# Fitting a helical minibinder to the loops of plastocyanin

Plastocyanin from Rhodobacterales, a small copper protein of electron transfer, presents a chemically mixed site built mostly from loops. Methionine, proline and tryptophan side chains lie among histidines, serines and exposed backbone groups, with charged residues nearby. A binder has to cover the nonpolar surface while leaving the polar groups a partner or access to water.

Target sequence: MFTRRNLLKTALMLPALSFLRPSAAEAAEHKVRMQSMRFSPVTLTIKAGDSVVFENRGPMEHTATAKDKSWDTGNLRKGKSATITFPNKGTFKYDCRWHSAMQGTIIVE

Starting minibinder, 90 residues: PKELIELLQKEWEEFKKNPNDKRAQRRLFRRLRRIFRRYPKYRRYFRRFERMQRREARRAERRGRNYDEEIFEDVKEYMMYMTEMIEKDQ

The predicted pose of the binder on its target:
């Protein structure tokens, strides 16, 4: 196996670029719980390339839906989860599609 | 309708007085069942909540825990959920 993988040259142009940046050791997975009509934590700061698992621990179904509609977990019943990956820096506000009082923010640095 | 929201609020305020009492819990579910029989549009949400509550009580019993301390937050979320849903339907 080549240390530089090196590169191969570059035979790894496009697909390799995406794979070389986020490795399992560098990309983290974070959790947001949905319970008591809240997202916990309400504000979560992560790095570009990280993912967030939205897990519903409450009795009623909820979504985590970006206010700009760029992502949506879909309906999650108690015990269900969905993972959203955040590749780009920014501040992403979201709420539950059914309960606008349920609000959260993902800050991607 | 507004009548349904008022009925739910009345049951929530009554339940809050003694949320850890098994009799109060049984009365709450009995009264909610009666209420949602009259409002079939929302009945499925109640039946799902009722089944979930029974499952969580069995799970807690298997683990030697008392679900009575956890039910308050579950009922609170259910009431807030239904109230907001019903308000949006108006």
């Amino acid at each position: 196996m080549f240390t530089r993988r090196n590169l191969l040259k570059t035979a790894l142009m496009l697909p390799a670029l995406s794979f070389l940046r986020p490795s399992a050791a560098e990309a983290a997975e974070h959790k947001v719980r949905m319970q008591s009509m809240r997202f916990s934590p309400v504000t979560l700061t992560i790095k570009a390339g990280d993912s967030v698992v939205f897990e519903n621990r409450g009795p009623m179904e909820h979504t985590a839906t970006a206010k700009d509609k760029s992502w949506d977990t879909g309906n999650l019943r108690k015990g269900k989860s969905a993972t959203i990956t955040f590749p780009n820096k920014g501040t992403f506000k979201y709420d539950c599609r059914w309960h606008s009082a349920m609000q959260g923010t993902i800050i991607v640095e | 309708p507004k009548e349904l929201i008022e009925l739910l609020q009345k049951e929530w305020e009554e339940f809050k007085k003694n949320p850890n009492d098994k009799r109060a819990q049984r009365r709450l579910f009995r009264r909610l069942r009666r209420i949602f029989r009259r409002y079939p549009k929302y009945r499925r949400y109640f039946r799902r909540f009722e089944r979930m509550q029974r499952r969580e009580a069995r799970r807690a019993e298997r683990r030697g825990r008392n679900y009575d301390e956890e039910i308050f937050e579950d009922v609170k979320e259910y009431m807030m959920y239904m109230t907001e849903m019903i308000e949006k339907d108006q």

All structures and binding effects described here are computed, and none is measured. Each mutant is made from the current lead, initially the starting design, and replaces it only if it ranks better. Substitutions are always in the binder.

## 1. R to E at position 65

With R to E at position 65, the mutant ranks about level with the starting design. This residue sits in a binder loop, and neither side chain makes a lasting contact with the target, which probably explains why reversing the charge matters so little. Elsewhere, the hydrogen bond from binder E73 to target S36 disappears at no evident cost. The starting design remains the current lead.

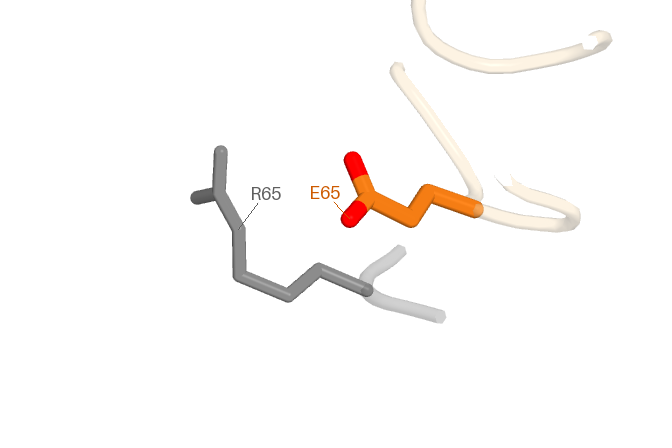
R to E at position 65, with the old side chain in gray and the new in orange; target residues, blue in the close-ups, are too distant to appear here. The close-ups each come from a single predicted structure, whose polar contacts are dashed; only those that persist from model to model count as bonds in the text.

## 2. E to M at position 77 and Y to H at position 81

Combining E to M at position 77 with Y to H at position 81 sends computed binding sharply down. Both residues lie on binder helix 4. In the current lead, E77 hydrogen-bonds to target H62 and the backbone of S36 and M60, while Y81 rests against target M37, M60, H62 and H99. The mutant cannot be placed reliably on the target. Methionine cannot replace the carboxylate's hydrogen bonds, a plausible cause, although the smaller ring at position 81 may contribute.

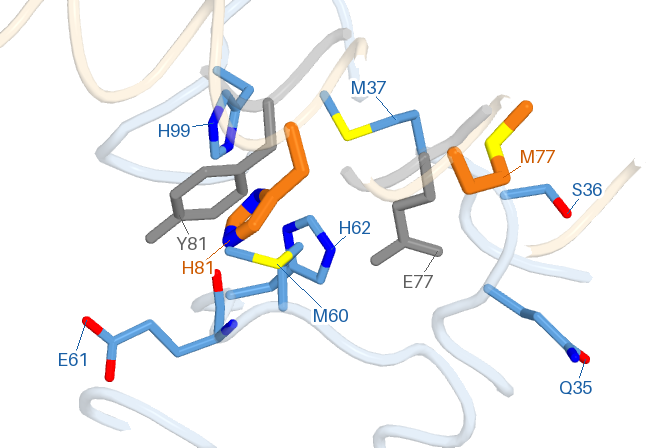
E to M at position 77 and Y to H at position 81, laid onto the earlier pose near target S36, M37, M60, H62 and H99.

## 3. E to G at position 84

E to G at position 84 ranks worse. The glutamate, on helix 4, lies against target H99, and without it the binding geometry becomes uncertain. Glycine removes the side chain and also tends to loosen helices, so either effect could be responsible.

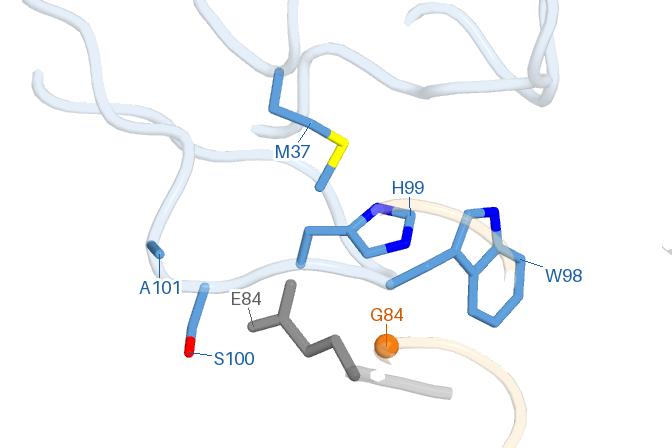
E to G at position 84, superimposed on the earlier pose beside target M37, H99, S100 and A101.

## 4. E to H at position 77

The calculation strongly disfavors E to H at position 77. Besides making its hydrogen bonds, binder E77 nestles among target S36, M37, G58, P59 and M60, whereas the mutant has no dependable placement. A rigid, mostly neutral ring probably cannot reproduce the reach and acceptor geometry of glutamate. Here a change at position 77 alone is enough for a large predicted loss.

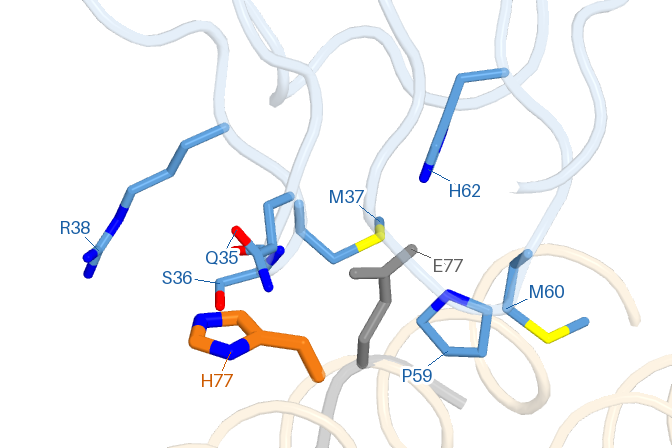
E to H at position 77, overlaid on the earlier pose among target S36, M37, P59, M60 and H62.

## 5. E to V at position 84

Predicted affinity is essentially unchanged by E to V at position 84. Valine still touches target H99, although binder E73 loses its hydrogen bond to target S36 and binder E77 loses packing against target S36 and G58. Set beside the glycine result, this suggests that E84 offers useful bulk while its charge adds little. The substitution is not kept.

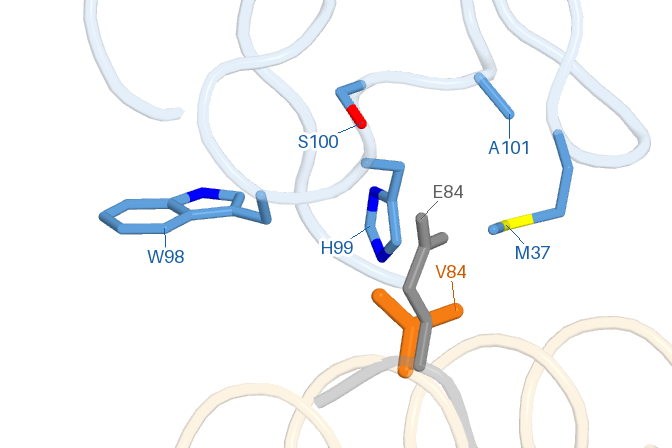
E to V at position 84, with target M37, W98, H99, S100 and A101.

## 6. Y to A at position 45

The mutant carrying Y to A at position 45 is expected to be a weaker binder. Y45, on helix 3, only grazes target M60, yet the alanine mutant has no well-defined bound arrangement. So slight a contact does not explain the loss. The ring may instead help hold the binder's own helices together.

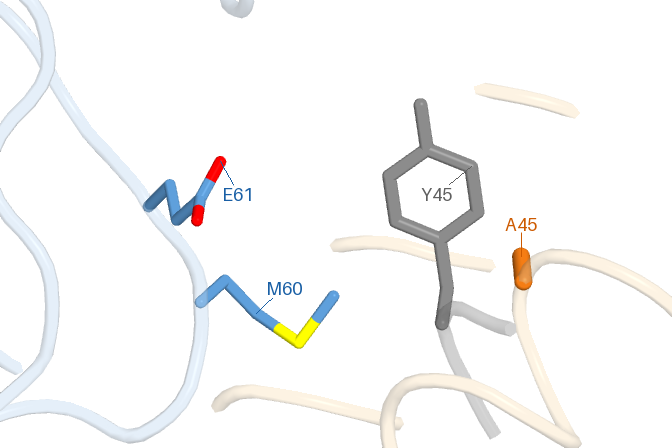
Y to A at position 45, near target M60 and E61.

## 7. Y to W at position 45 and E to Y at position 77

Y to W at position 45 together with E to Y at position 77 ranks far worse. The modelled complex is too uncertain to assign new contacts. Tryptophan enlarges a residue at the edge of target M60, and tyrosine puts a bulky ring where the carboxylate meets target S36 and H62. Mutant 4 makes position 77 the likelier cause, but the tryptophan's effect is unknown. The starting design is still the current lead.

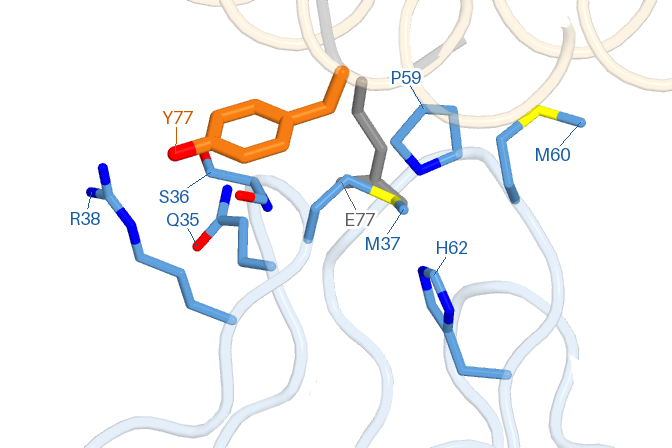
E to Y at position 77, placed on the earlier pose with target S36, M37, P59, M60 and H62.

## 8. Y to S at position 81 and E to D at position 84

With Y to S at position 81 and E to D at position 84, computed binding goes up. S81 gives up the tyrosine's contacts with target M37 and H62, but stays against M60 and H99 and adds a hydrogen bond to H99. Binder D84 touches target M37 and H99 and hydrogen-bonds to the backbone of S100 and A101. Further along helix 4, M85 now meets target H99, and K88 bonds to the backbone of target R97.

In exchange, binder F49, E56 and E73 lose their respective contacts with target M60, K78 and S36. The shorter side chains may let helix 4 settle closer to the target's H99 loop, though neither can be credited alone. This mutant becomes the current lead.

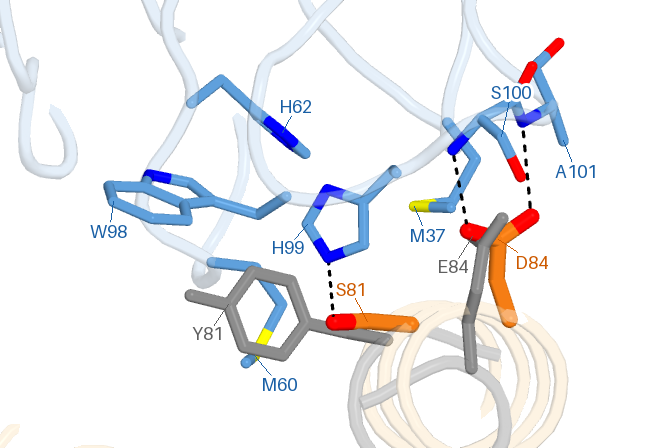
Y to S at position 81 and E to D at position 84, with target M37, M60, H99, S100 and A101.

## 9. S to T at position 81 and M to S at position 85

S to T at position 81 with M to S at position 85 gives much lower predicted affinity. In the current lead, S81 hydrogen-bonds to target H99 and M85 covers target W98 and H99; the mutant's placement is unresolved. Threonine keeps a hydroxyl, but its added methyl may crowd a close fit, while serine at position 85 gives up nonpolar surface. These effects cannot be separated here.

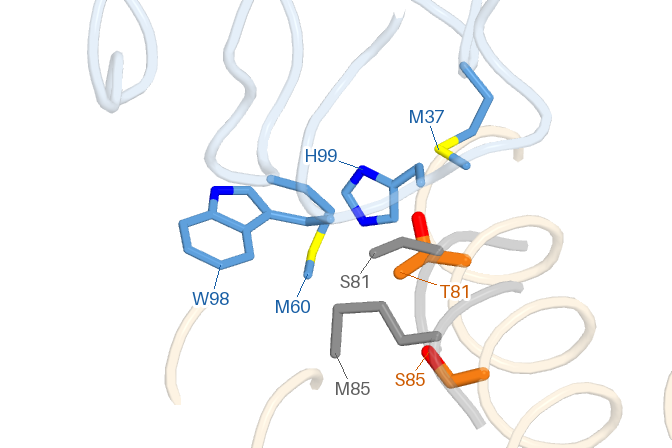
S to T at position 81 and M to S at position 85, beside target M37, M60, W98 and H99.

## 10. D to S at position 74 and E to N at position 77

Pairing D to S at position 74 with E to N at position 77 is heavily disfavored by the calculation. D74, on helix 4, leans on target P59, and binder E77 bonds to target H62 and the S36 backbone. No trustworthy complex emerges once both acids are gone. Asparagine is polar but shorter than glutamate and uncharged, so it may miss those partners, although the loss of D74 could also matter.

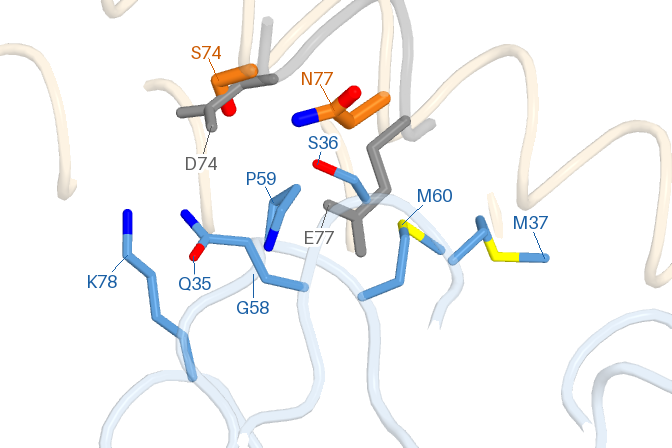
D to S at position 74 and E to N at position 77, laid over the earlier pose near target S36, P59, M60 and K78.

## 11. E to R at position 77 and M to F at position 85

After E to R at position 77 and M to F at position 85, the design ranks far worse. Its position on the target is uncertain. Arginine brings a long, positive hydrogen-bond donor to a place that appears to suit an acceptor. Phenylalanine may also fit against target W98 and H99 less readily than flexible methionine, but its share is unknown.

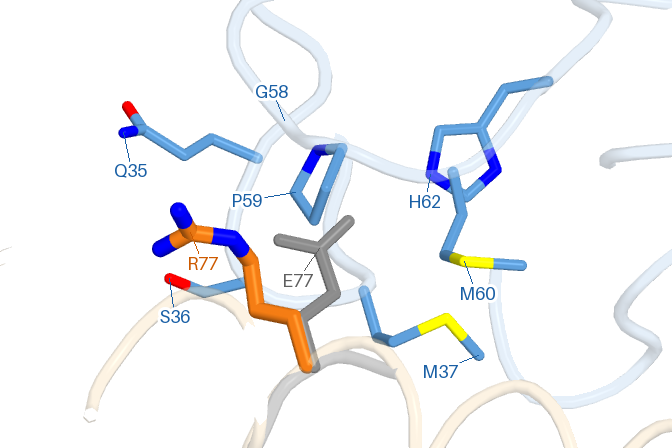
E to R at position 77, superimposed on the earlier pose among target S36, G58, P59, M60 and H62.

## 12. Y to I at position 78 and K to E at position 88

Y to I at position 78 plus K to E at position 88 is expected to make a much weaker binder. Both sit on helix 4, where Y78 contacts target M60 and K88 donates a hydrogen bond to the backbone of target R97. The mutant yields no reliable set of contacts. Glutamate cannot donate that bond, and branched isoleucine may cover methionine less well than a flat ring; either could account for the drop. Mutant 8 remains the current lead.

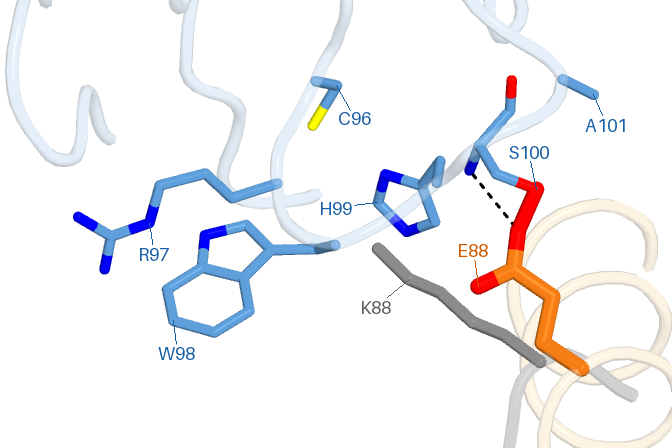
K to E at position 88, alongside target R97, W98, H99 and S100.

## 13. Y to F at position 78

Y to F at position 78 ranks better. Phenylalanine lies against target M60 just as tyrosine does, so the contacts alone do not explain the gain. Aromatic rings pair well with methionine, and removing the hydroxyl may spare the cost of partly burying a polar group. F78 is carried forward in the current lead.

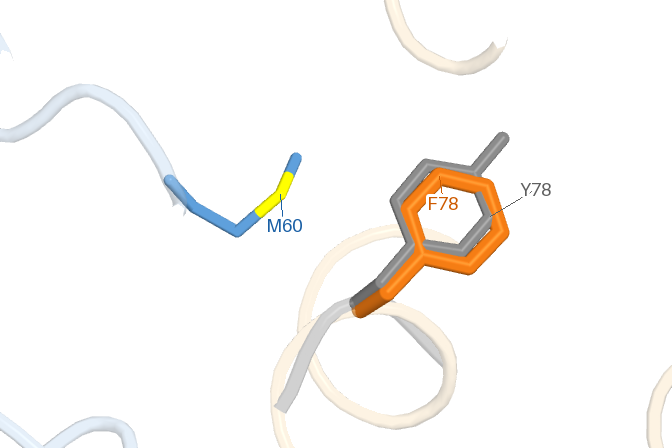
Y to F at position 78, next to target M60.

## 14. M to R at position 85

Computed binding holds about steady with M to R at position 85. Arginine keeps the contact with target W98 but not with H99, and binder E77 gains contact with target G58. Arginine's long chain and flat cationic end can both lie against tryptophan, which may offset the loss. The current lead keeps M85.

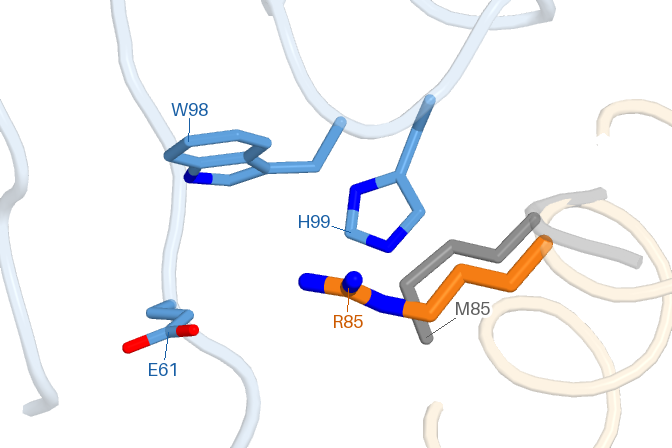
M to R at position 85, with target E61, W98 and H99.

## 15. E to D at position 77

E to D at position 77 lowers predicted affinity. Aspartate retains the bond to the target S36 backbone and still touches P59, but loses the hydrogen bond to H62 and the packing against S36 and M60. The bond from binder S81 to target H99 also disappears. Because the charge is unchanged, the result points to reach: glutamate's extra methylene seems necessary to span target S36 and H62. E77 stays.

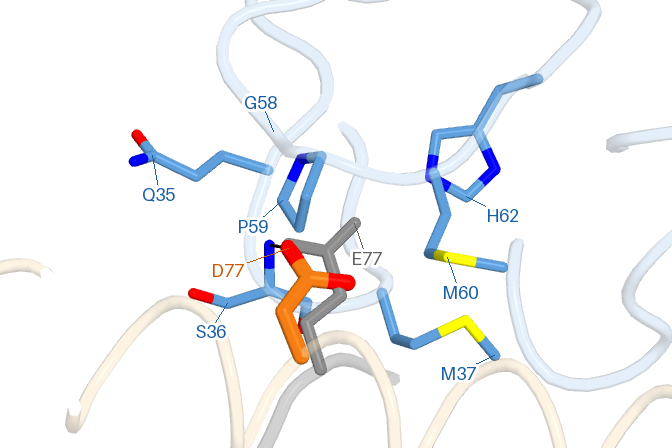
E to D at position 77, among target S36, P59, M60 and H62.

## 16. M to L at position 52

M to L at position 52 is favored by the calculation. In the current lead, this helix 3 methionine touches only target P59, whereas leucine contacts both P59 and K78. Leucine has fewer rotatable bonds to immobilize, and its branched tip may better fit the proline ring and the lysine's hydrocarbon stem. This mutant takes over as the current lead.

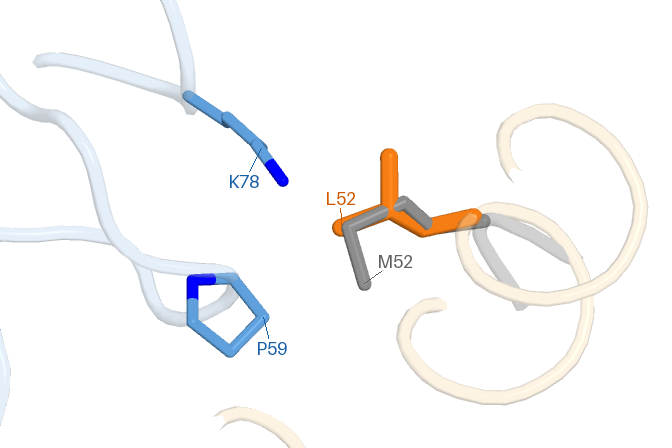
M to L at position 52, beside target P59 and K78.

## 17. E to D at position 56 and D to R at position 84

With E to D at position 56 and D to R at position 84, computed binding falls steeply. The mutant has no settled orientation on the target. E56, on helix 3, merely brushes target K78, while binder D84 bonds to the backbone of target S100 and A101. Backbone NH groups suit a compact carboxylate much better than a large cation, so position 84 is the more probable cause, though it is not isolated here.

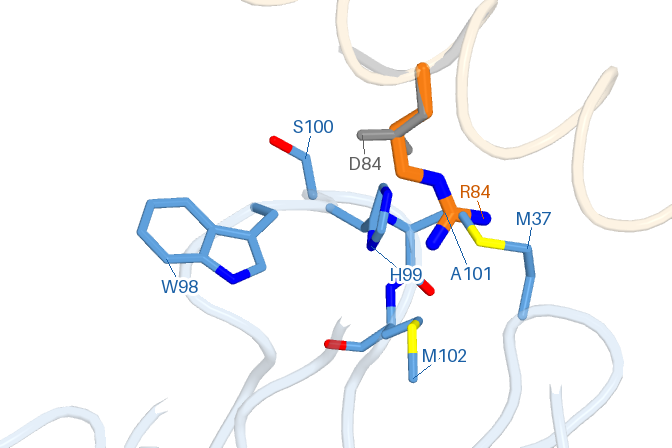
D to R at position 84, overlaid on the earlier pose near target M37, H99, S100 and A101.

## 18. D to H at position 84

On its own, D to H at position 84 ranks far worse. Histidine touches target H99, S100 and A101 and keeps a bond to the S100 backbone, but loses the A101 bond and the M37 contact. Binder K88 also releases target R97. New hydrogen bonds from binder E73 to target S36 and from binder E77 to the target M60 backbone evidently do not compensate. Although valine can replace glutamate here in the starting design, the arrangement reached in mutant 8 appears to depend on a short acid.

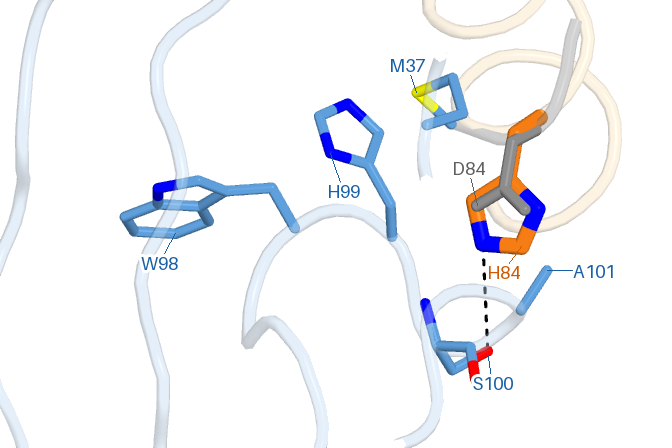
D to H at position 84, with target M37, W98, H99, S100 and A101.

## 19. D to V at position 74 and S to Y at position 81

D to V at position 74 combined with S to Y at position 81 leaves predicted affinity far lower. In the current lead, D74 touches target P59 and forms a salt bridge with target K78, and S81 bonds to target H99. The mutant cannot be positioned with confidence. Valine cannot form the salt bridge, and tyrosine, though accommodated in the starting design, may no longer fit alongside binder D84. Either could be responsible, and neither is kept.

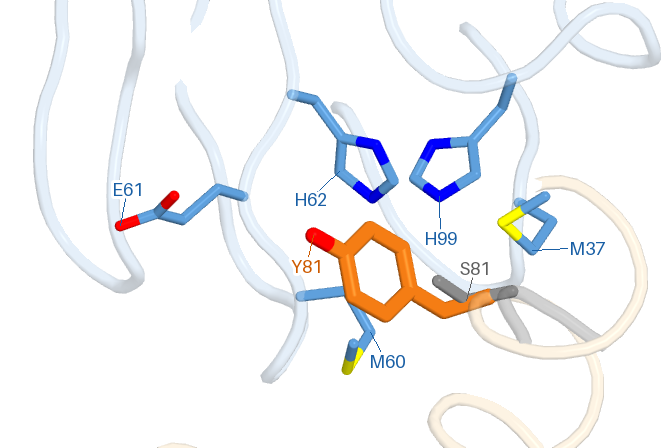
S to Y at position 81, laid onto the earlier pose beside target M37, M60, H62 and H99.

## The final design

The best design overall is mutant 16, which ranks far better than the start and has a confidently predicted interface. It carries M to L at position 52, Y to F at position 78, Y to S at position 81 and E to D at position 84.

Final sequence: PKELIELLQKEWEEFKKNPNDKRAQRRLFRRLRRIFRRYPKYRRYFRRFERLQRREARRAERRGRNYDEEIFEDVKEFMMSMTDMIEKDQ

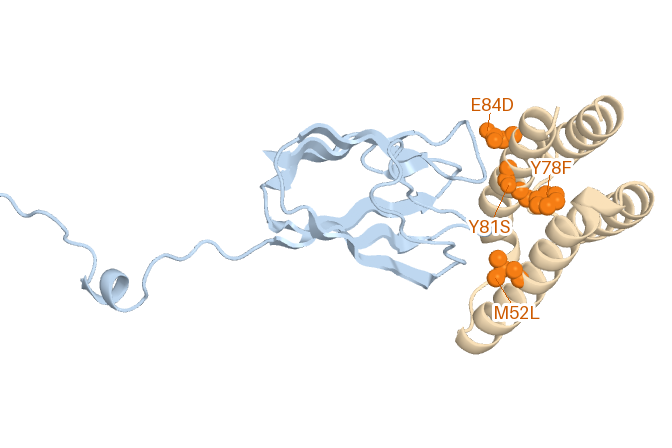
The whole final complex, with the target in pale blue, the binder in pale orange and the side chains that differ from the start as orange spheres.

## What this target wants from a binder

The predictions favor precisely sized acids on helix 4. Position 77 calls for glutamate, long enough to link the target's S36 backbone with H62. Position 84 does best as aspartate, bonded to the backbone of target S100 and A101, together with a small serine at position 81 that bonds to target H99.

Around these, the calculation prefers nonpolar packing: phenylalanine at position 78 against target M60, and leucine at position 52 against target P59 and K78. Binder F49 and M80 cover target P59 and M37, respectively. Binder R48 and D74 form salt bridges with target E61 and K78, and binder K88 bonds to the target R97 backbone, though none of these supporting residues is tested alone. Positions 65 and 85 each tolerate the single substitution tried.

The predictions argue against shortening or replacing the acid at position 77, putting glycine or a bulky side chain such as histidine or arginine at position 84, and cutting Y45 back to alanine. Enlarging S81 or giving up D74 or K88 also looks unfavorable, on the weaker evidence of paired substitutions.